Researcher: The target is the protein component of ribonuclease P from Pseudomonadota: MAVRVRRLMVRSDFLKVKLGRRASTQSFVVQYLDVEAEDGLAVGFTASTKGVGNAVARNRARRRLKAVFDEVCRLNPDAAGQGKWLVLVAKAPILEIDYKYLVKDMRKALTEAGITC

The starting nanobody, numbered sequentially along its chain, is: QVQLQESGGGLVQAGGSLRLSCAASERTSRLYSVGWFRQGPGKEREFAAAILRIDDSTYYADSVKGRFTISRDNDKNTVYLQMNSLKPDDTAVYYCAASPRVLIRGIRDESKYNYWGQGTQVTVSS

Folding the sequences together gives this model.
Amino acid sequence: MAVRVRRLMVRSDFLKVKLGRRASTQSFVVQYLDVEAEDGLAVGFTASTKGVGNAVARNRARRRLKAVFDEVCRLNPDAAGQGKWLVLVAKAPILEIDYKYLVKDMRKALTEAGITC
Amino acid sequence: QVQLQESGGGLVQAGGSLRLSCAASERTSRLYSVGWFRQGPGKEREFAAAILRIDDSTYYADSVKGRFTISRDNDKNTVYLQMNSLKPDDTAVYYCAASPRVLIRGIRDESKYNYWGQGTQVTVSS
């Protein structure tokens, strides 16, 4: 009975995670919060106008973050059983950074947050 | 190791008020979920109220909503339970409990709390 990685969808949950801890990279930040193990792993993706730009840029930023998170973590069957909430917050460099460095940065940041992928 | 100490219990007439305190031996900043549970005579222990440190979200049992208010003072590592309009049915031993994790679905579940105080008696007379 595998627990799937969930999407954070509720604004108040994003606000709770924002008050937690963080691991930063050159192109994004991982905000994270320790929750009960039974709640599993949940992830949200955000990009702000001030940090990234217009709606097109923000949508691209979120898509890149989601793609790399899926590759690095979500598709690993062992990832979902962890009691963590994450919010991945884009920075402007996310739009230009080479994907291979984005993958490397994601692995490092998730390890810093204590997430097994 | 976290130790929790309740205080403020006692005897009060119906309709009266009491304020319970729960002091932690270490900073409450490391205890993300703090709650109050109570056990009346011959009853199972039940959830009364809880507060999340991260955003001060509060949760109450239906039986106490509108009458009890949970709050915290980070500077004193203390959580309070203000109990107003007390009824004889509120007579119980009140326990403070805490978890180092943010409790979501389990905020009302006593099995999710790692640290427990010894309890303080509240008696509400007619």

Modeller: All structures here, and all verdicts on binding, are computed rather than measured.

Researcher: Assume V102L is introduced in the nanobody's CDR3. Is binding predicted to drop?

Modeller: No, it's predicted to stay about level. Leucine trades valine's contact with target L33 for one with V35. The backbone hydrogen bonds to target D34 and E36 survive, which may explain the tie. The starting design remains the running best.

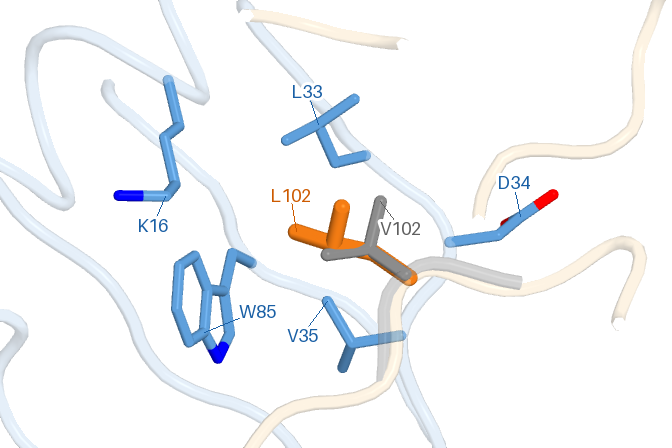
V102L beside target L33, D34 and V35, with the old side chain gray, the new one orange and target residues blue. Each close-up shows one of several predicted models, with close polar atoms joined by dashes; only those that persist from model to model count as bonds in the text.

Researcher: Is the effect of L52E/I54V/I104W on affinity positive, negative, or null?

Modeller: Roughly null in the prediction, so nothing carries forward. In CDR3, tryptophan adds target K16 and L33 to isoleucine's partners, V35 and W85, but drops the backbone bond to E36. In CDR2, V54 keeps only target L19, and E52 makes no steady contact. Binder D55 loses its salt bridge to target K16, while binder K112 gains one to E36. Gains and losses may cancel.

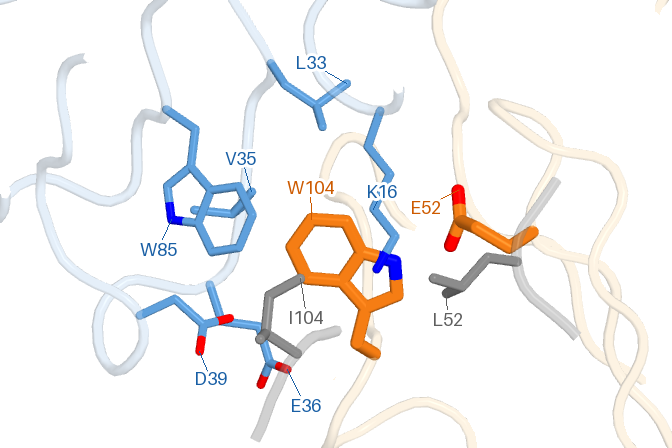
I104W and L52E, with target K16, L33, V35 and W85.

Researcher: What does I104N/R105S/G106H do to affinity?

Modeller: It sharply reduces predicted affinity, leaving no reliable bound arrangement. In the running best, all three positions hydrogen-bond to target E36 through their backbone, I104 rests against V35 and W85, and R105 pairs with D39. Removing both a greasy side chain and a positive charge plausibly undermines this stretch.

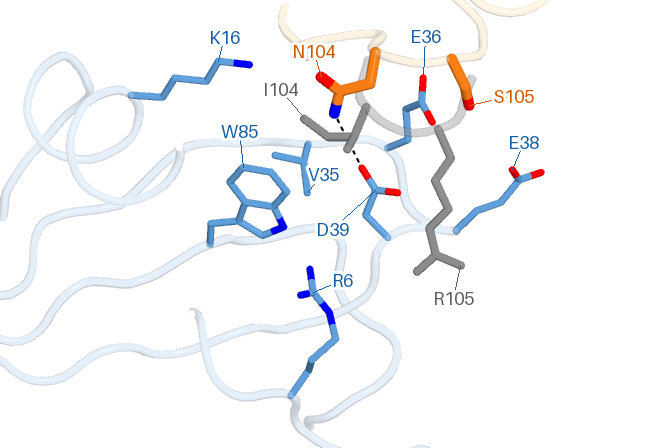
I104N and R105S, with target V35, E36, D39 and W85.

Researcher: Indicate whether D55I/D109T/K112Y raises, lowers, or preserves binding.

Modeller: It lowers predicted binding greatly, and the nanobody can't be placed with confidence. Binder D55 pairs with target K16, and binder K112 with target E38; neither replacement can form a salt bridge. D109 has no steady contact to lose. The missing charge pairs are likely causes, though neither is isolated.

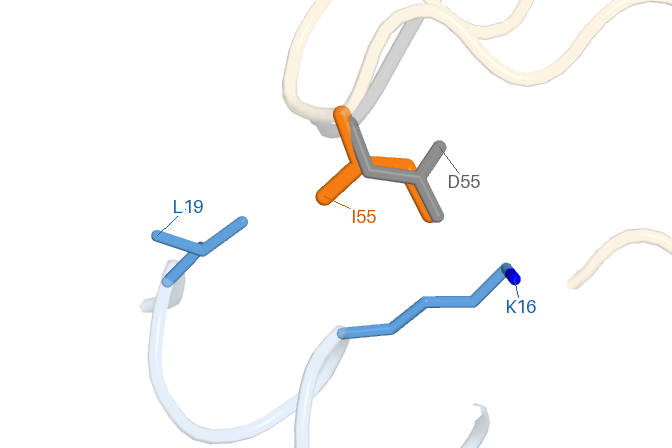
D55I laid onto the earlier design's pose, near target K16 and L19.

Researcher: Suppose we take V102G/L103I/I104V. Is binding predicted to drop?

Modeller: Yes, steeply, with no dependable docking. Glycine removes the side chain that meets target L33, and valine shortens the one reaching V35 and W85. Binder L103 only grazes target E36. I infer that this part of CDR3 needs hydrophobic bulk, and glycine may also loosen its backbone.

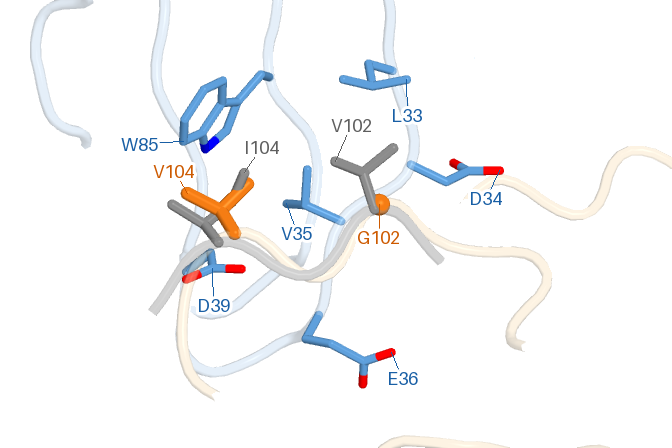
V102G and I104V, with target L33, V35 and W85.

Researcher: Is Y59R/R101G/R105F positive, negative, or null for affinity?

Modeller: Strongly negative in the prediction, and the binding position becomes uncertain. Binder R101 normally hydrogen-bonds to the backbone of target V35 and G83, which a glycine has no side chain to reach. Phenylalanine cannot replace R105's salt bridge to target D39. Y59, in CDR2, only brushes target K16, so the lost arginines are the likelier causes.

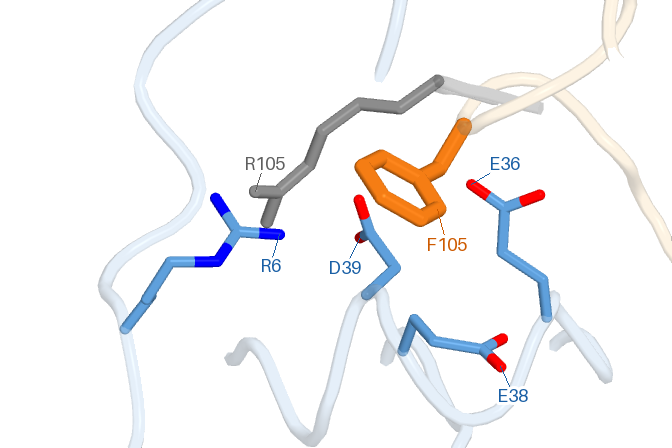
R105F laid onto the earlier design's pose, near target E36, E38 and D39.

Researcher: What does I54V/I104F/G106R do?

Modeller: It raises predicted affinity and becomes the running best. F104 keeps target V35, W85 and the backbone bond to E36, while adding packing against K16 and E36. R106 also keeps its backbone bond and forms a salt bridge with target E38. V54 gives up target L33, which binder Y32 now touches. An aromatic ring and a positive charge seem suited to this partly greasy, partly acidic surface, but the swaps share the credit.

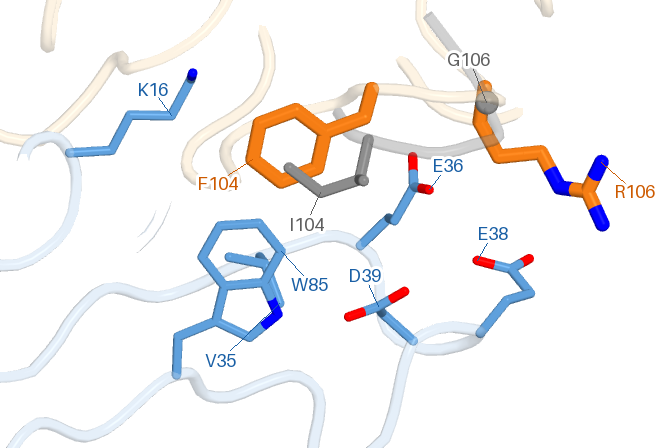
I104F and G106R, with target K16, V35, E36, E38 and W85.

Researcher: Does R53V/P100G/V102L raise, lower, or preserve binding?

Modeller: It lowers predicted binding by a wide margin. L102 loses target L33 and the backbone bond to E36, and binder F104 comes away from V35 and E36. Position 53 has no steady contact either way, and 100 only skims target D34. Since V102L alone was about neutral earlier, the other swaps may be disturbing the loops.

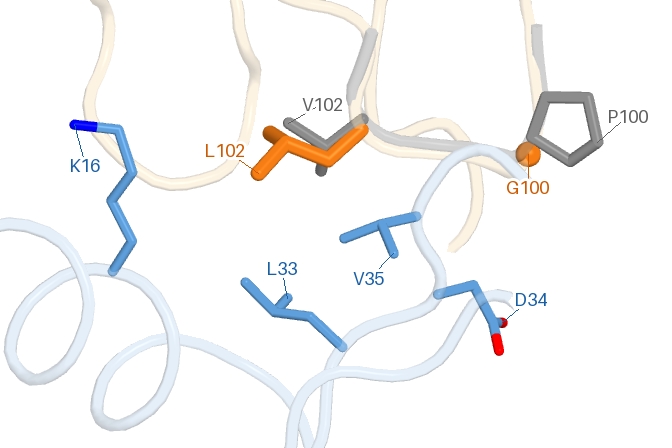
V102L and P100G, with target L33, D34 and V35.

Researcher: Assume Y32E/R53V/V102L instead. Is binding predicted to drop?

Modeller: Yes, it's predicted to drop heavily. In CDR1, glutamate hardly reaches target L33, where tyrosine packed. L102 retains only its backbone bond to target D34, and F104 again loses V35 and E36, although binder R106 gains a salt bridge to E36. This variant shares R53V/V102L with the previous one, so that pair may unseat CDR3.

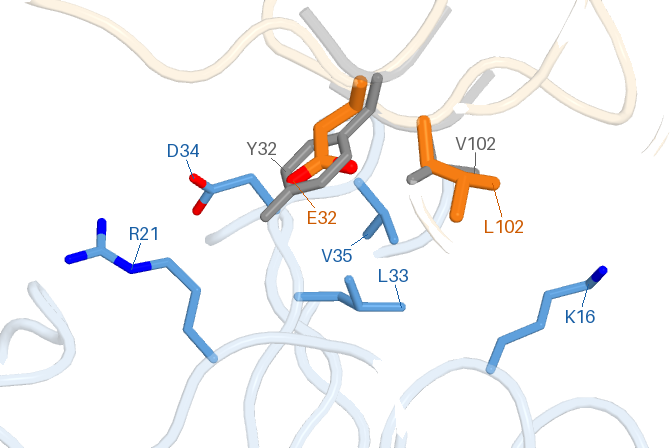
V102L and Y32E, with target R21, L33, D34 and V35.

Researcher: Is the effect of S33T/L52Q/P100G positive, negative, or null?

Modeller: Negative, as predicted affinity goes. Binder positions 33 and 52 make no steady contact before or after, and 100 still just brushes target D34. The one loss is indirect, between binder V54 and target L19. Contacts explain little here, though replacing rigid proline with glycine could slacken CDR3.

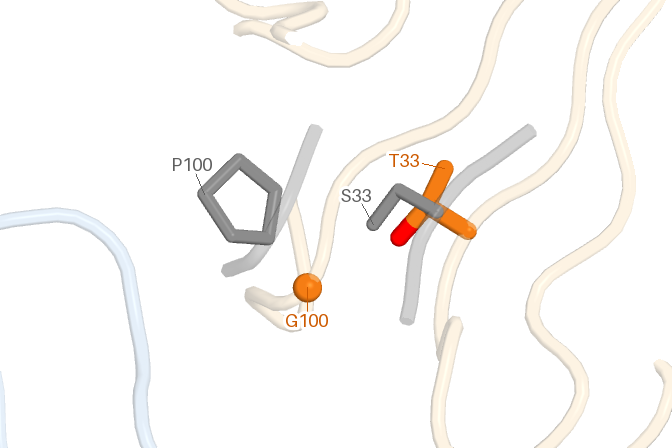
P100G and S33T, with no target residue close enough to draw.

Researcher: What does Y32E/S33T/V102L do to affinity?

Modeller: It raises predicted affinity, making this the running best. L102 holds target L33 and V35 and both backbone bonds. E32 scarcely touches target L33, binder T33 has no steady contact, and F104 loses target V35, so contacts don't explain the gain. The much weaker Y32E/R53V/V102L differs only at binder positions 33 and 53, suggesting that keeping R53, adding T33, or both helps support the loops.

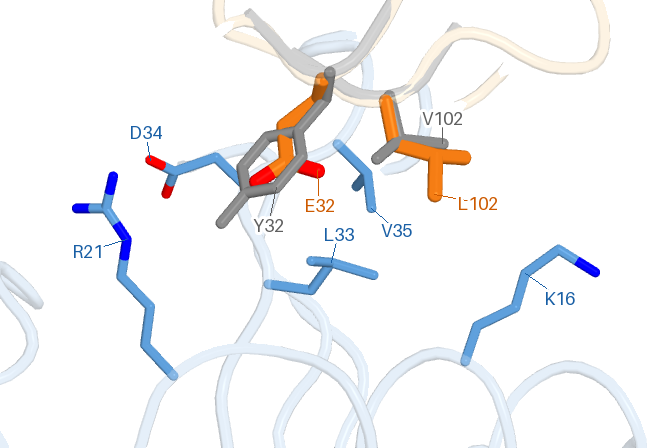
V102L and Y32E, shown with target K16, R21, L33 and V35.

Researcher: Indicate whether P100T/R105Y/R106Y raises, lowers, or preserves binding.

Modeller: It lowers predicted binding severely. Both tyrosines keep the backbone bonds to target E36, but R105's salt bridge to D39 and R106's to E38 disappear. T100 loses proline's faint touch on target D34. Neutral rings appear to be poor substitutes for positive charge beside this acidic stretch, though the proline swap may contribute.

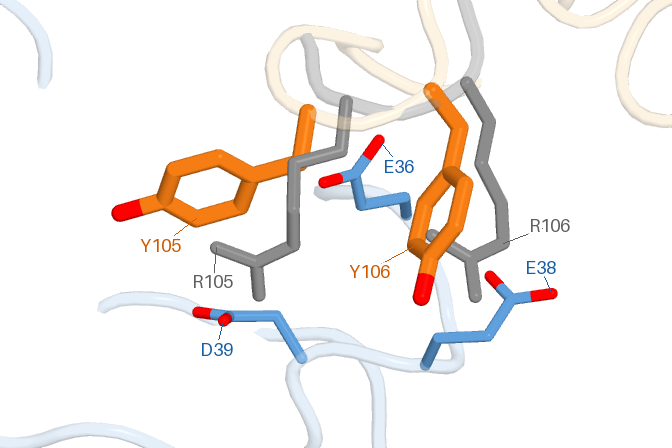
R105Y and R106Y, with target E36, E38 and D39.

Researcher: Suppose L102M is introduced alone. Is binding predicted to drop?

Modeller: No, it's predicted to rise, and this becomes the running best. Methionine keeps leucine's contacts and also reaches target K16 and W85. Its long, flexible side chain probably fits this patch more fully. The gain comes despite binder R106 losing target E38, salt bridge included, and binder D55 packing less against K16.

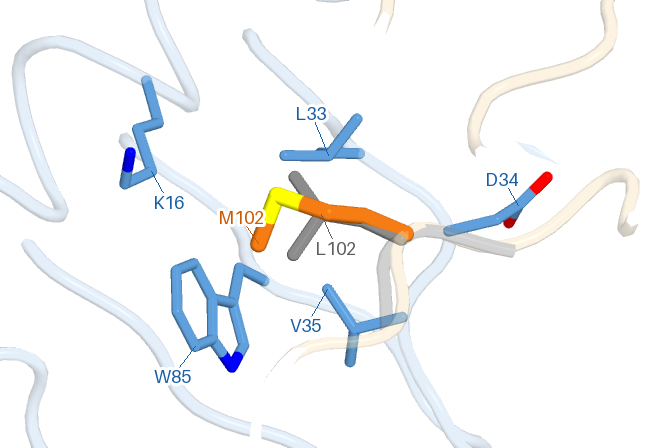
L102M, with target K16, L33, V35 and W85.

Researcher: Is R30S/L52H/R106G positive, negative, or null for affinity?

Modeller: Negative in the prediction. In CDR1, S30 removes a like-charge encounter with target R21, but also most of that contact. G106 keeps the backbone bond to target E36 without arginine's packing, and H52 makes no steady contact. Binder V54 loses target K16, M102 loses W85, and F104 trades D39 for V35. Thinner packing may outweigh any relief from repulsion.

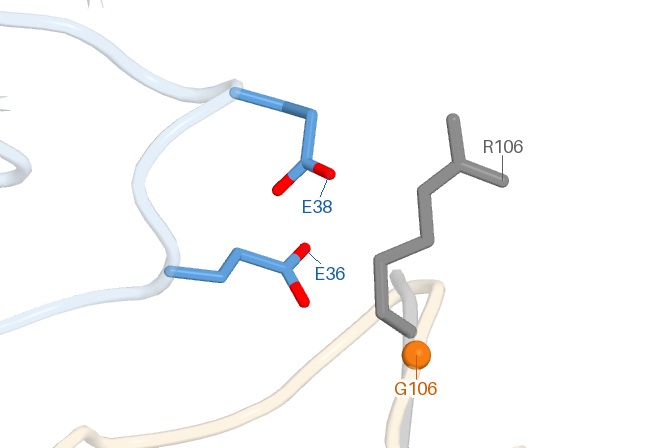
R106G, with target E36 and E38.

Researcher: What does V54L do by itself?

Modeller: It reduces predicted affinity. In the running best, V54 touches target K16, L19 and L33, and leucine touches the same three, so the contacts offer no explanation. Valine, like the original isoleucine, branches next to the backbone, and that shape may suit CDR2 better.

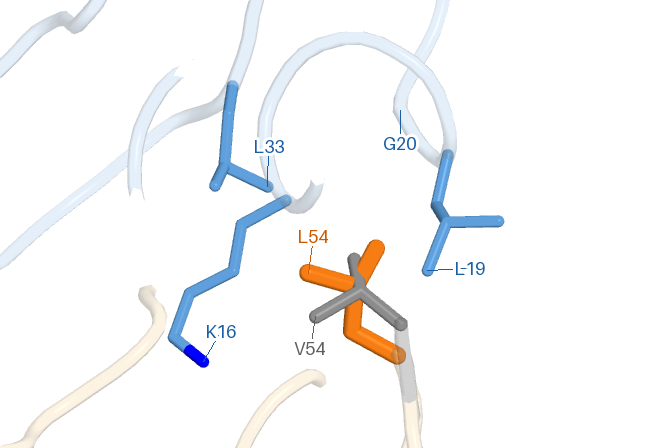
V54L, with target K16, L19 and L33.

Researcher: Does R101E/F104K/R106N raise, lower, or preserve binding?

Modeller: It lowers predicted binding drastically. E101 loses the hydrogen bonds to the backbone of target V35 and G83, and brings negative charge near D34. K104 gives up the ring's packing on target E36, D39 and W85. N106 still hydrogen-bonds to target E36, but binder M102 and R105 lose their backbone bonds to it. The swaps together seem to loosen CDR3's grip.

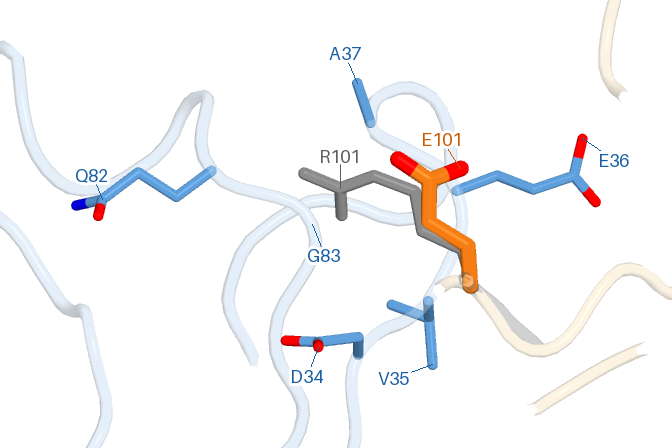
R101E, with target D34, V35 and G83.

Researcher: Assume D55S/L103V/R105Y is introduced. Is binding predicted to drop?

Modeller: Yes, a long way, and no trustworthy complex emerges. Serine and tyrosine cannot form the salt bridges that D55 makes with target K16 and R105 with target D39. Valine also shortens L103, which lies against target E36. Losing both charge pairs is a plausible cause.

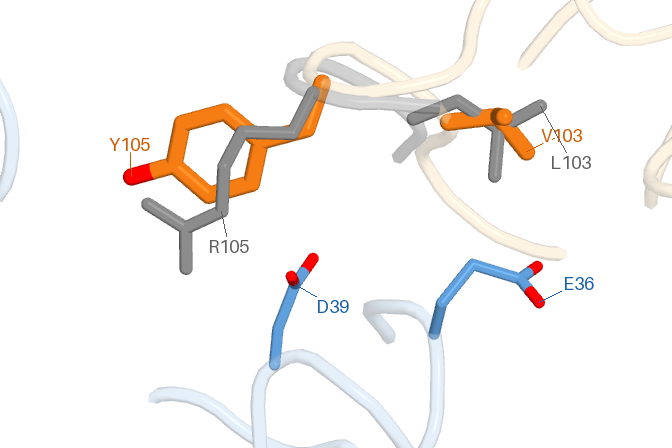
L103V and R105Y, with target E36 and D39.

Researcher: Which design is best overall, and what does this target want?

Modeller: The best carries Y32E/S33T/I54V/V102M/I104F/G106R. It is predicted to bind far better than the start, with a confidently modelled interface.

Its sequence is: QVQLQESGGGLVQAGGSLRLSCAASERTSRLETVGWFRQGPGKEREFAAAILRVDDSTYYADSVKGRFTISRDNDKNTVYLQMNSLKPDDTAVYYCAASPRMLFRRIRDESKYNYWGQGTQVTVSS

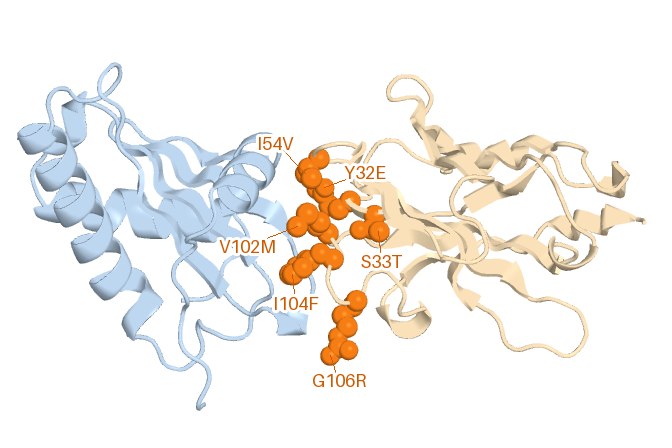
The whole final complex, with the target pale blue, the binder pale orange and side chains that differ from the start as orange spheres.

The predictions favor a CDR3 whose backbone hydrogen-bonds to target D34 and E36, with substantial hydrophobic side chains alongside. Methionine at 102 covers target K16, L33, V35 and W85, and phenylalanine at 104 also meets W85. In CDR2, valine is preferred to leucine at 54, against target K16, L19 and L33.

Around that core, they favor R101 for the backbone of target V35 and G83, R106 against E36, and three salt bridges: binder D55 to target K16, R105 to D39, and K112 to E38.

They disfavor variants that strip those charges, shrink the hydrophobic pair at 102 and 104, or replace binder R53 or P100, which may shape the loops despite making little contact. Those warnings come from combined swaps; only the preferences for methionine over leucine at 102 and valine over leucine at 54 rest on single changes.